Engineer: The target is the bacterial NGG1p interacting factor NIF3, possibly just one domain of it: MYKIYFFVPETHVENVKNAMFANGAGQIGNYSCCAWQTIGEGQFMPLKSSNPFIGEQNKLEKVPEYKVEMLCSEQNIHEVIKALKTSHPYEEPAFEVVRLENF

The starting binder is a nanobody of 119 residues: EVQLQESGGGLVQAGGSLRLSCAASGRTGGLTLSGWFRQAPGKEREFVAEIRLSSGNTYYADSVKGRFTISRDNAKNTVYLQMNSLKPEDTAVYYCAALRGKYIGRWYWGQGTQVTVSS

In silico complex, binder last:
């Protein structure tokens, strides 16, 4: 069993969740569409090697975004990640996958 | 800074077609994604369609899939939304949006264009 979490702007949070649910994420017992999310603030500072039209070089940028968490089976994880990437507005979305221990 | 200008909205009968345009001007470098959102009176803004500017890959809301087509002309910095088989529920202000950023980024928005579909 995996936990997957990712960061997404409000414009796409529902679309991305629904794409992942359609591929089997968020199934817990007799419940479907299980997720948790919180609104937060992402930040970054563009460096010299970044595209100069993405904010100002060496100036801290802050943008609102959601952090979303779901559980996903090992069987479904690859299709769920594909759905995440296809529906996400960023070309390289920030996401992590953590293997859960059984207790 | 980048500016987005929509055009092509108007009044159309149900079953008809319209083509929206979104022209980007000013600082257009670094845009990675462009798309359309819409907002009907009393409703929240909703996603309609998007196109990845590098690859041309597209994604659509289920409510418009098969009826609407997004396309681009990179030489003109313009994105189009072809809207066919229009329904009264498509009535809304349509907003062009563009994203500058690959990993995280900033959204830019147009002023909106009214689309009204009458029966």
């Amino acid at each position: 069993m995996y936990k997957i979490y990712f960061f997404v702007p409000e414009t796409h949070v529902e679309n991305v969740k629904n794409a992942m649910f359609a591929n089997g994420a968020g199934q817990i017992g007799n419940y479907s569409c299980c997720a948790w999310q919180t609104i937060g603030e992402g930040q970054f500072m563009p460096l010299k090697s970044s595209n100069p039209f993405i904010g100002e070089q060496n100036k801290l940028e802050k943008v609102p975004e959601y952090k979303v968490e779901m559980l996903c089976s090992e069987q479904n994880i690859h299709e769920v990640i594909k759905a995440l990437k296809t529906s996400h507005p960023y070309e390289e979305p920030a996401f992590e996958v953590v293997r859960l221990e059984n207790f | 800074e980048v500016q987005l200008q929509e055009s092509g909205g108007g009044l159309v009968q149900a079953g008809g077609s319209l083509r929206l345009s979104c022209a980007a001007s000013g600082r257009t470098g670094g845009l990675t994604l462009s798309g359309w959102f819409r907002q009907a009176p009393g409703k929240e803004r909703e996603f309609v369609a998007e196109i990845r500017l590098s690859s041309g890959n597209t994604y659509y809301a289920d409510s418009v899939k098969g009826r609407f087509t997004i396309s681009r002309d990179n030489a003109k910095n313009t994105v189009y939304l072809q809207m066919n088989s229009l329904k009264p529920e498509d009535t809304a202000v349509y907003y062009c949006a563009a994203l500058r950023g690959k990993y995280i980024g900033r959204w830019y928005w147009g002023q909106g264009t009214q689309v009204t579909v009458s029966s």

Where does it sit?

Analyst: On a site that includes target loop residues Pro9, Thr11, His12, Phe53, Ile54 and His88 through Glu92, helical Asn15, Thr86 and Ser87, and strand residues Phe44 and Val63. Numbering is sequential along each chain, with no antibody scheme. All structures and effects here come from comparing computed models, not from measurements. The best design so far serves as the baseline for each step.

Engineer: In the binder's CDR2, Glu50 hydrogen-bonds to target His12. What does E50Y do?

Analyst: It is expected to hurt badly. The model cannot place the binder reliably, perhaps because a rigid aromatic ring is too bulky here.

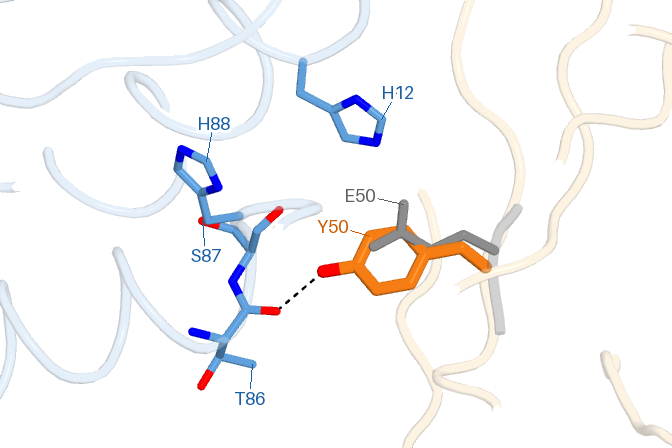
E50Y near target His12, Thr86, Ser87 and His88, with the old side chain gray, the new one orange and target residues blue. Dashes in these pictures mark polar contacts in a single prediction; the text counts only contacts that most of the models share.

Engineer: Gly105 in CDR3 only grazes target Val63 and Tyr90. How about G105N?

Analyst: The predicted effect is strongly negative, with no dependable binding arrangement. Glycine may allow a close approach or a backbone bend that asparagine cannot match.

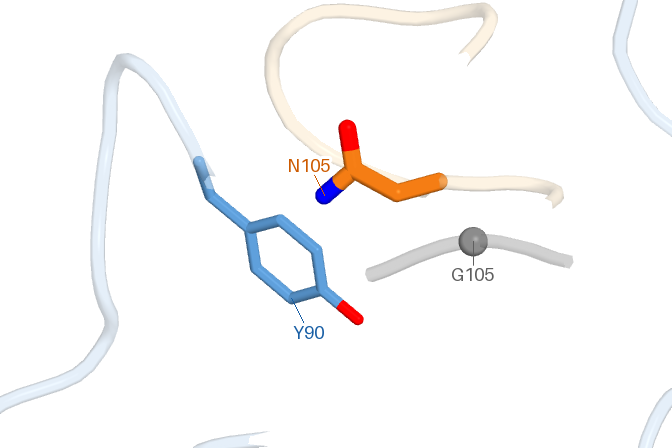
G105N beside target Tyr90.

Engineer: And G105F, putting a hydrophobic ring in place of that same glycine?

Analyst: That is also expected to hurt greatly, and the binder's position is again uncertain. Polar and nonpolar replacements fare alike, which suggests a lack of room.

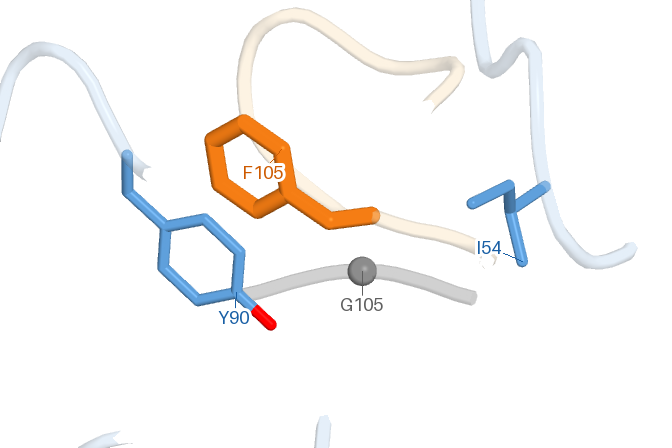
G105F with target Ile54 and Tyr90.

Engineer: Back at Glu50 and its bond to target His12, what about E50Q?

Analyst: This change is expected to help, and it enters the baseline. Gln50 keeps the His12 bond and adds one to the backbone of target Ser87. An amide has nearly glutamate's shape but can donate hydrogen bonds, which probably suits a backbone carbonyl. Elsewhere, binder Phe47 meets target His12 and binder Trp107 meets Pro89, though salt bridges to target Glu61 and Glu92 disappear.

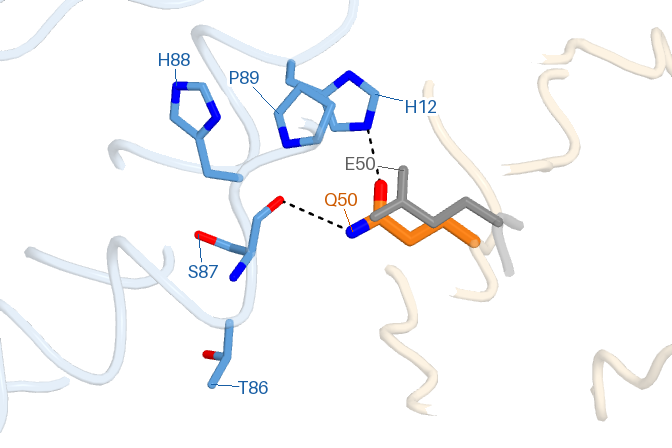
E50Q among target His12, Thr86, Ser87, His88 and Pro89.

Engineer: Leu99 in CDR3 rests against target Pro89 and Tyr90. What happens with L99K?

Analyst: The predicted effect is negative. Lysine still touches Tyr90 but loses Pro89, and the backbone hydrogen bond from binder Gly105 to Tyr90 goes too. A branched, nonpolar side chain likely covers these rings better than a slender, charged one.

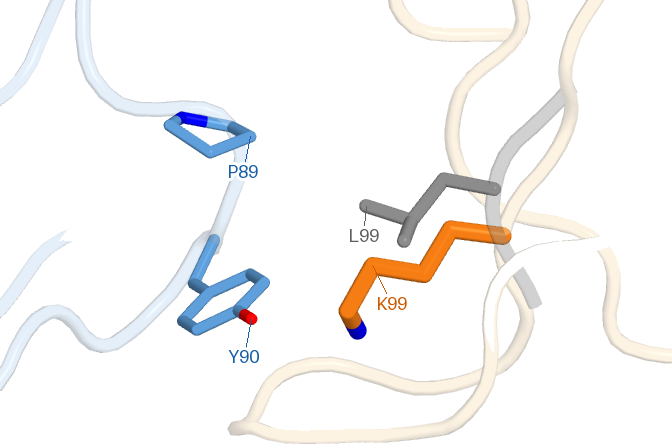
L99K against target Pro89 and Tyr90.

Engineer: Ile104, also in CDR3, lies on target Phe44 and Val63. Suppose I104G removes its side chain?

Analyst: The predicted effect is about neutral, so isoleucine stays. Gly104 merely brushes target Tyr90, while binder Lys102 regains its salt bridge to Glu92. Either that compensates, or the hydrophobic contact contributes less than its appearance suggests.

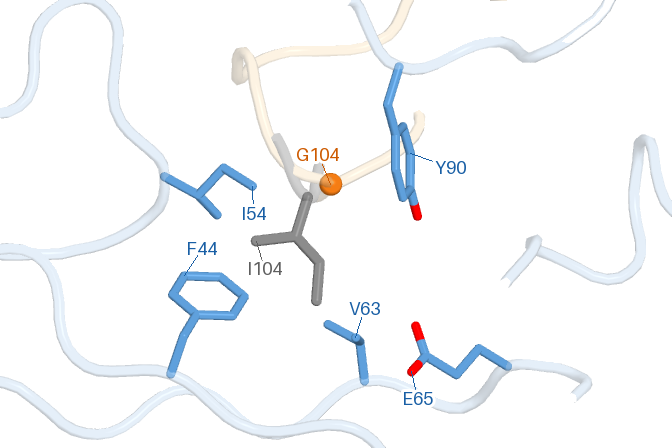
I104G with target Phe44, Ile54, Val63, Glu65 and Tyr90.

Engineer: Trp107 in CDR3 contacts target His12 and Pro89. How does W107F fare?

Analyst: Its predicted effect is positive, and Phe107 joins Gln50 in the baseline. It keeps both contacts and also reaches target Pro9 and Thr11. The smaller ring probably settles more snugly between the two target loops.

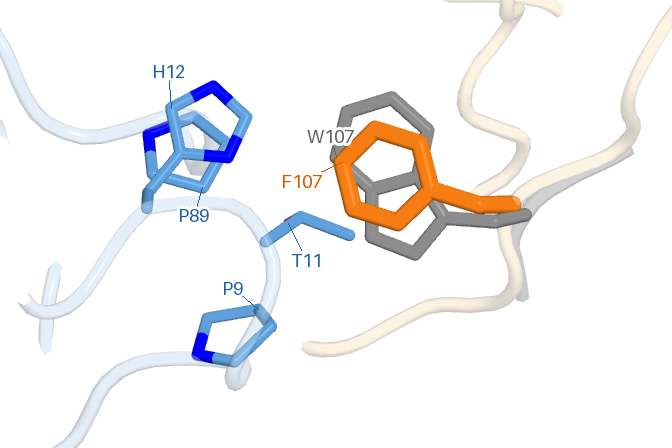
W107F among target Pro9, Thr11, His12 and Pro89.

Engineer: Binder Gly105 now makes that backbone hydrogen bond to target Tyr90. What does G105A do?

Analyst: It is expected to hurt. Alanine leans on Tyr90 without the hydrogen bond, and binder Arg106 loses target Ile54. Even a methyl group seems to displace the loop, consistent with the heavier penalties for asparagine and phenylalanine.

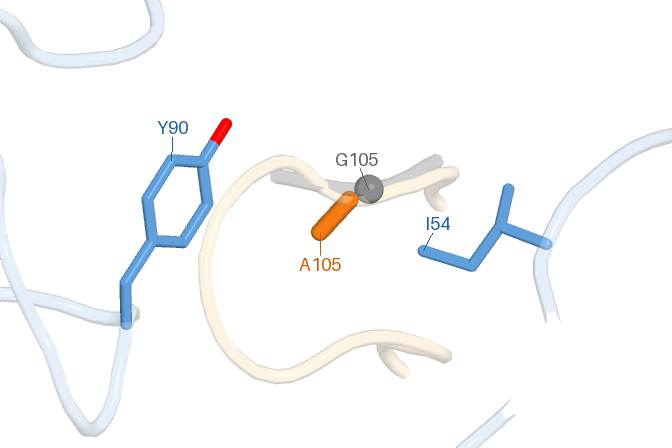
G105A near target Ile54 and Tyr90.

Engineer: Tyr103 in CDR3 sits against target Glu92. What about Y103T?

Analyst: Little difference is expected, and the baseline stands. Threonine still touches Glu92, and binder Lys102 gains a backbone hydrogen bond to that residue. The aromatic ring appears dispensable.

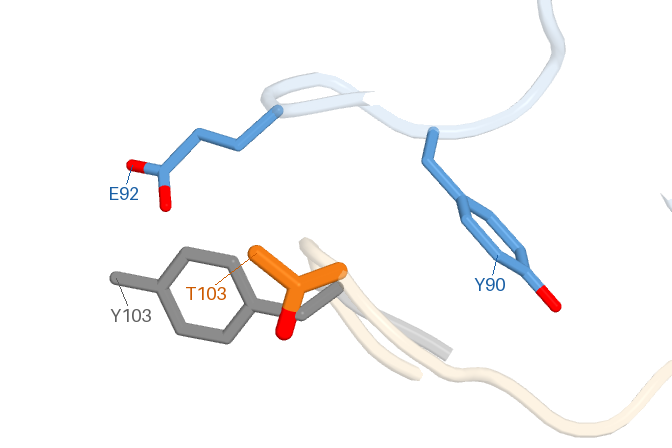
Y103T beside target Tyr90 and Glu92.

Engineer: And Y103H, giving that Glu92 contact a smaller, polar ring?

Analyst: The predicted effect is again neutral, so tyrosine remains. Histidine keeps the contact and adds a hydrogen bond to Glu92, while binder Arg106 loses target Ile54. The new bond may simply replace one with water, yielding little.

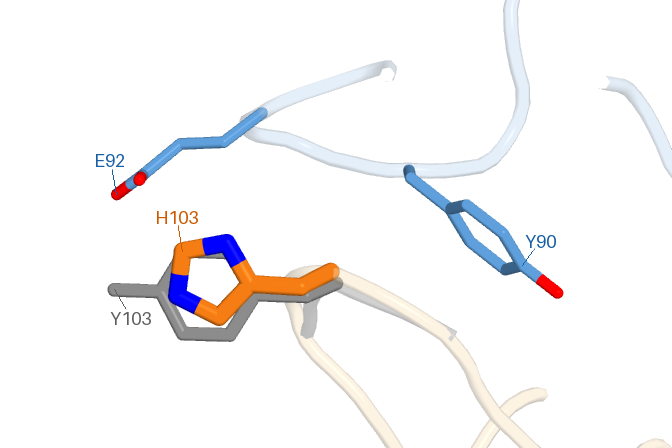
Y103H beside target Tyr90 and Glu92.

Engineer: Ser54 in CDR2 hydrogen-bonds to target Glu91. What follows from S54G?

Analyst: It is expected neither to help nor to hurt, and serine is kept. Glycine has no lasting contact with the target, but binder Arg52 gains a bond to the backbone of target Lys85, and binder Arg100 meets Ile54. These may offset the loss.

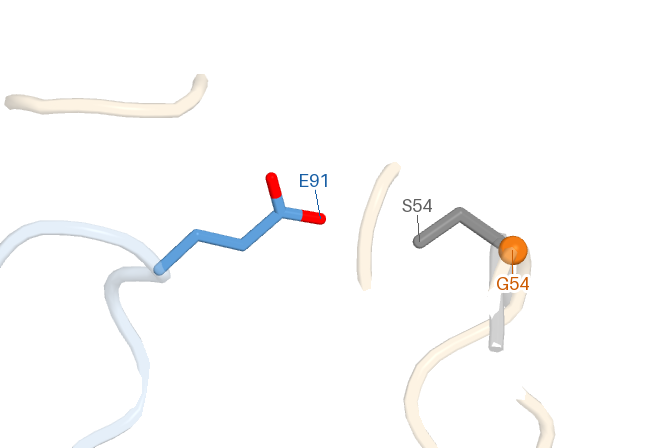
S54G near target Glu91.

Engineer: Returning to binder Leu99, on target Pro89 and Tyr90, what does L99A do?

Analyst: The predicted effect is large and negative. Alanine makes no consistent contact, and new interactions from binder Arg52 and Lys102 do not make up for it. Taken with lysine's partial contact and milder penalty, this suggests that covering both rings matters.

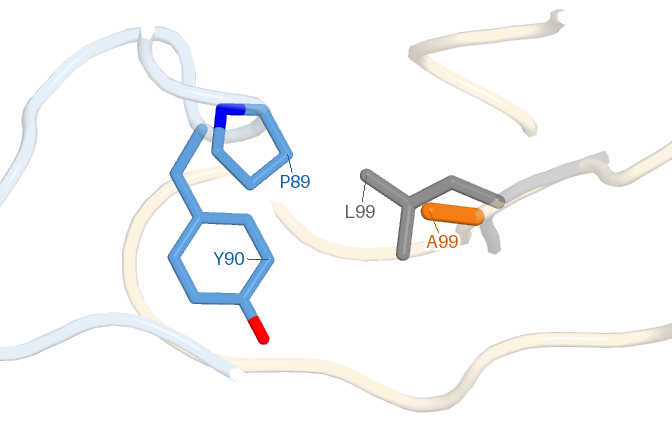
L99A with target Pro89 and Tyr90.

Engineer: Arg106 in CDR3 lies along target Ile54. How about R106K, which keeps the charge?

Analyst: It is expected to hurt severely, leaving no trustworthy model of the complex. The Ile54 contact does not explain this, since other variants lose it at little cost. Arginine's flat guanidinium group might support the loop's shape, but that is a guess.

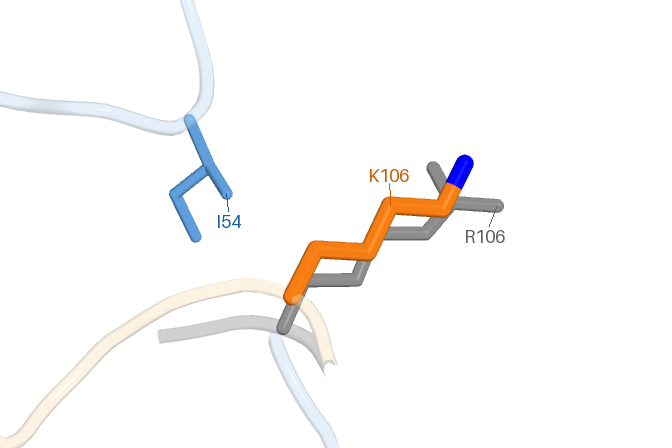
R106K laid onto the baseline's pose, beside target Ile54.

Engineer: In CDR1, Leu33 touches target Pro89. What is the effect of L33Y?

Analyst: Strongly negative, by prediction, and the binder finds no well-defined placement. Leucine may fit this space too closely for tyrosine's larger ring to substitute.

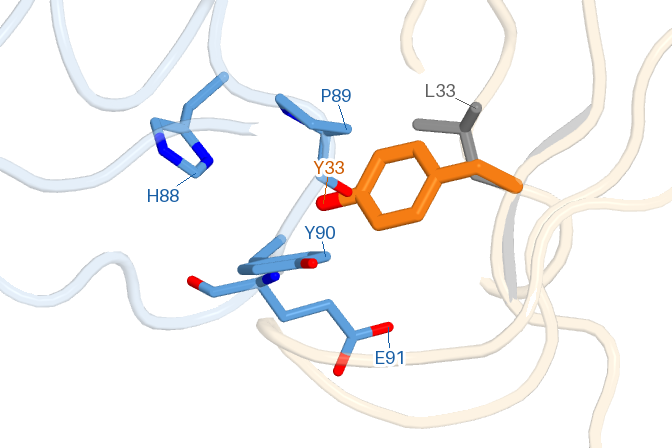
L33Y laid onto the baseline's pose, with target His88, Pro89, Tyr90 and Glu91.

Engineer: Binder Ile104 currently contacts target Phe44, Val63 and Tyr90. What about I104K?

Analyst: No real shift is expected, so the baseline keeps isoleucine. Lysine retains Phe44 and trades the other contacts for a salt bridge to target Glu65. Since glycine is tolerated too, this position appears permissive.

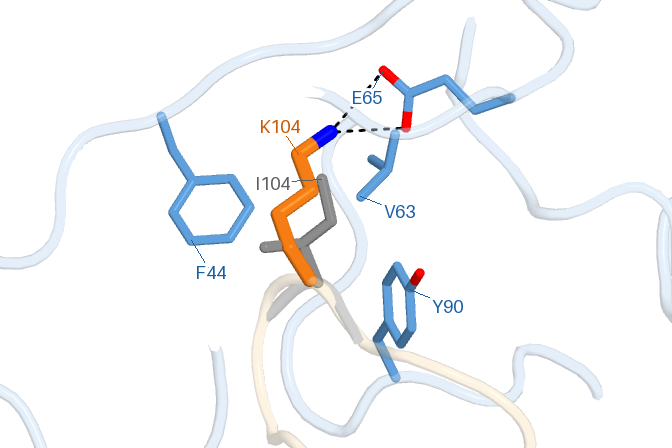
I104K among target Phe44, Val63, Glu65 and Tyr90.

Engineer: And L33I, swapping the leucine on target Pro89 for its isomer?

Analyst: That is expected to hurt a great deal. Isoleucine still touches Pro89, so the contacts offer no explanation. Branching closer to the backbone may disturb the fit; together with tyrosine's result, it points to a need for leucine's particular shape.

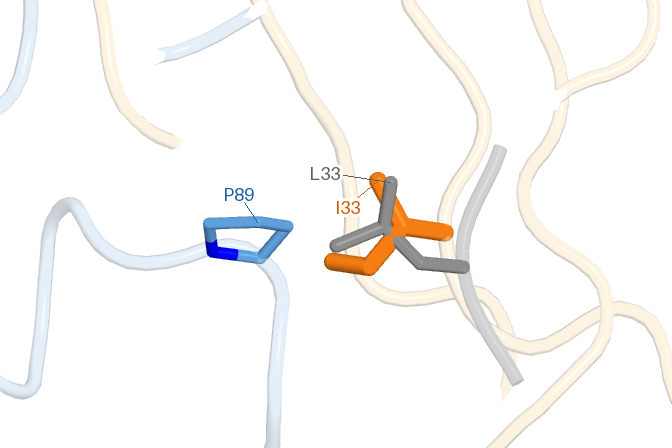
L33I against target Pro89.

Engineer: Next door in CDR1, Thr32 makes only glancing contact with target Glu91. What does T32I do?

Analyst: Its predicted effect is heavily negative, and the docking becomes unreliable. So faint a contact hardly accounts for that. Threonine's hydroxyl or smaller size may matter to the loop's conformation.

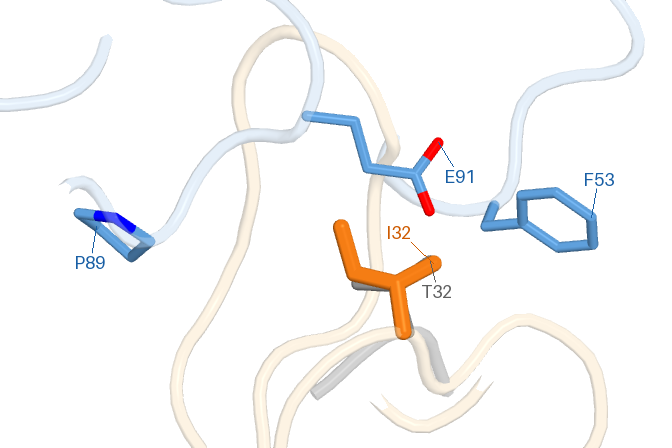
T32I near target Phe53, Pro89 and Glu91.

Engineer: Tyr59 in CDR2 rests on target Asn15, Thr86 and Ser87. How does Y59N compare?

Analyst: It is expected to help, and it is carried into the baseline. Asn59 hydrogen-bonds to Asn15 while staying against Thr86 and Ser87, and binder Gln50 gains a bond to the backbone of target His88. A compact amide likely suits this polar patch and lets its neighbor settle closer.

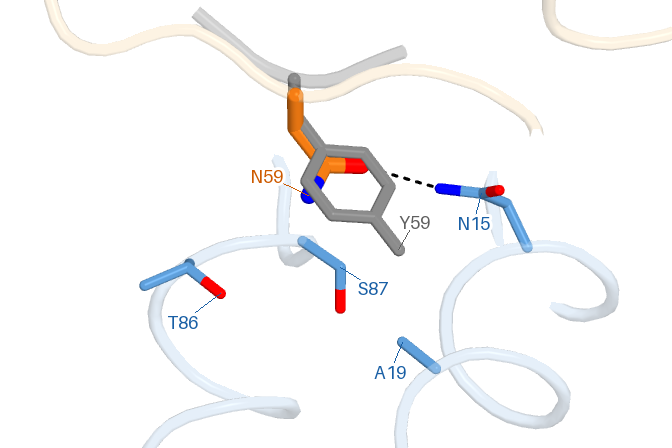
Y59N with target Asn15, Ala19, Thr86 and Ser87.

Engineer: Gly29 in CDR1 has no persistent contact with the target. What about G29S?

Analyst: The predicted effect is neutral, and glycine stays. Serine does not engage the target either, which probably explains the indifference, although binder Arg106 loses target Ile54.

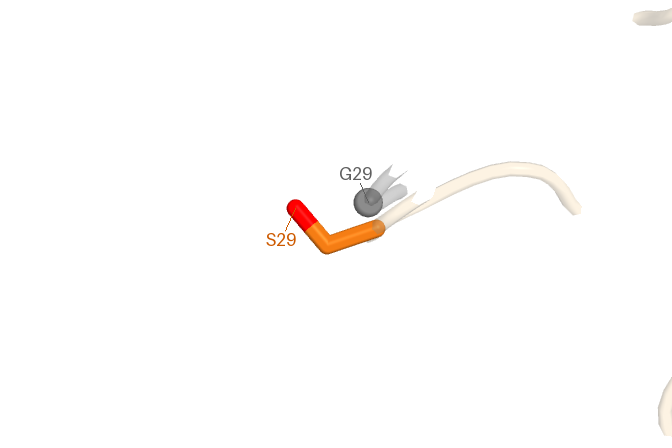
G29S, with no target residue close enough to be drawn.

Engineer: Which design comes out best overall?

Analyst: The one carrying E50Q, W107F and Y59N. It is predicted to be far better than the start, with moderate confidence in the modelled interface.

Its sequence is: EVQLQESGGGLVQAGGSLRLSCAASGRTGGLTLSGWFRQAPGKEREFVAQIRLSSGNTNYADSVKGRFTISRDNAKNTVYLQMNSLKPEDTAVYYCAALRGKYIGRFYWGQGTQVTVSS

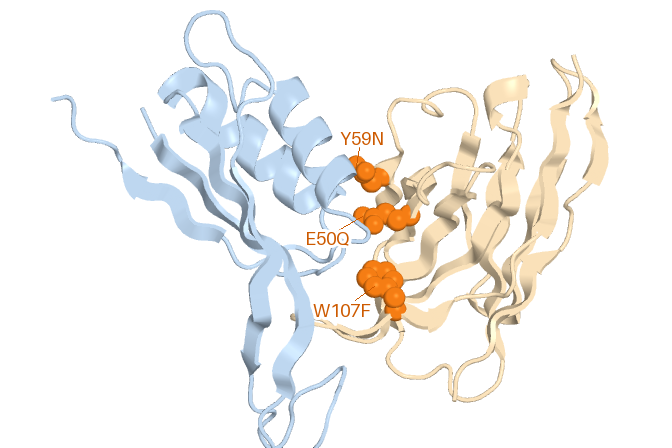
The final complex, with the target pale blue, the binder pale orange and the side chains that differ from the start as orange spheres.

Engineer: So what does this target want from a binder?

Analyst: The predictions favor close nonpolar cover of target Pro89 and Tyr90: leucines at binder positions 33 and 99, and phenylalanine at 107, which also reaches Pro9, Thr11 and His12. Beside that they favor amides, with Gln50 bonding to target His12 and the Ser87 and His88 backbone, and Asn59 bonding to Asn15. Glycine is preferred at binder position 105, where the backbone meets Tyr90. Binder Arg52 and Lys102 also engage the target's His88 to Glu92 loop, but no step tests them.

Binder positions 29, 54, 103 and 104 tolerate the changes tried, without gain. The predictions argue against tyrosine at 50, any of the tested side chains at 105, and a shorter or charged residue at 99. They also favor leaving Thr32, Leu33 and Arg106 alone, since even modest swaps there carry a large predicted cost.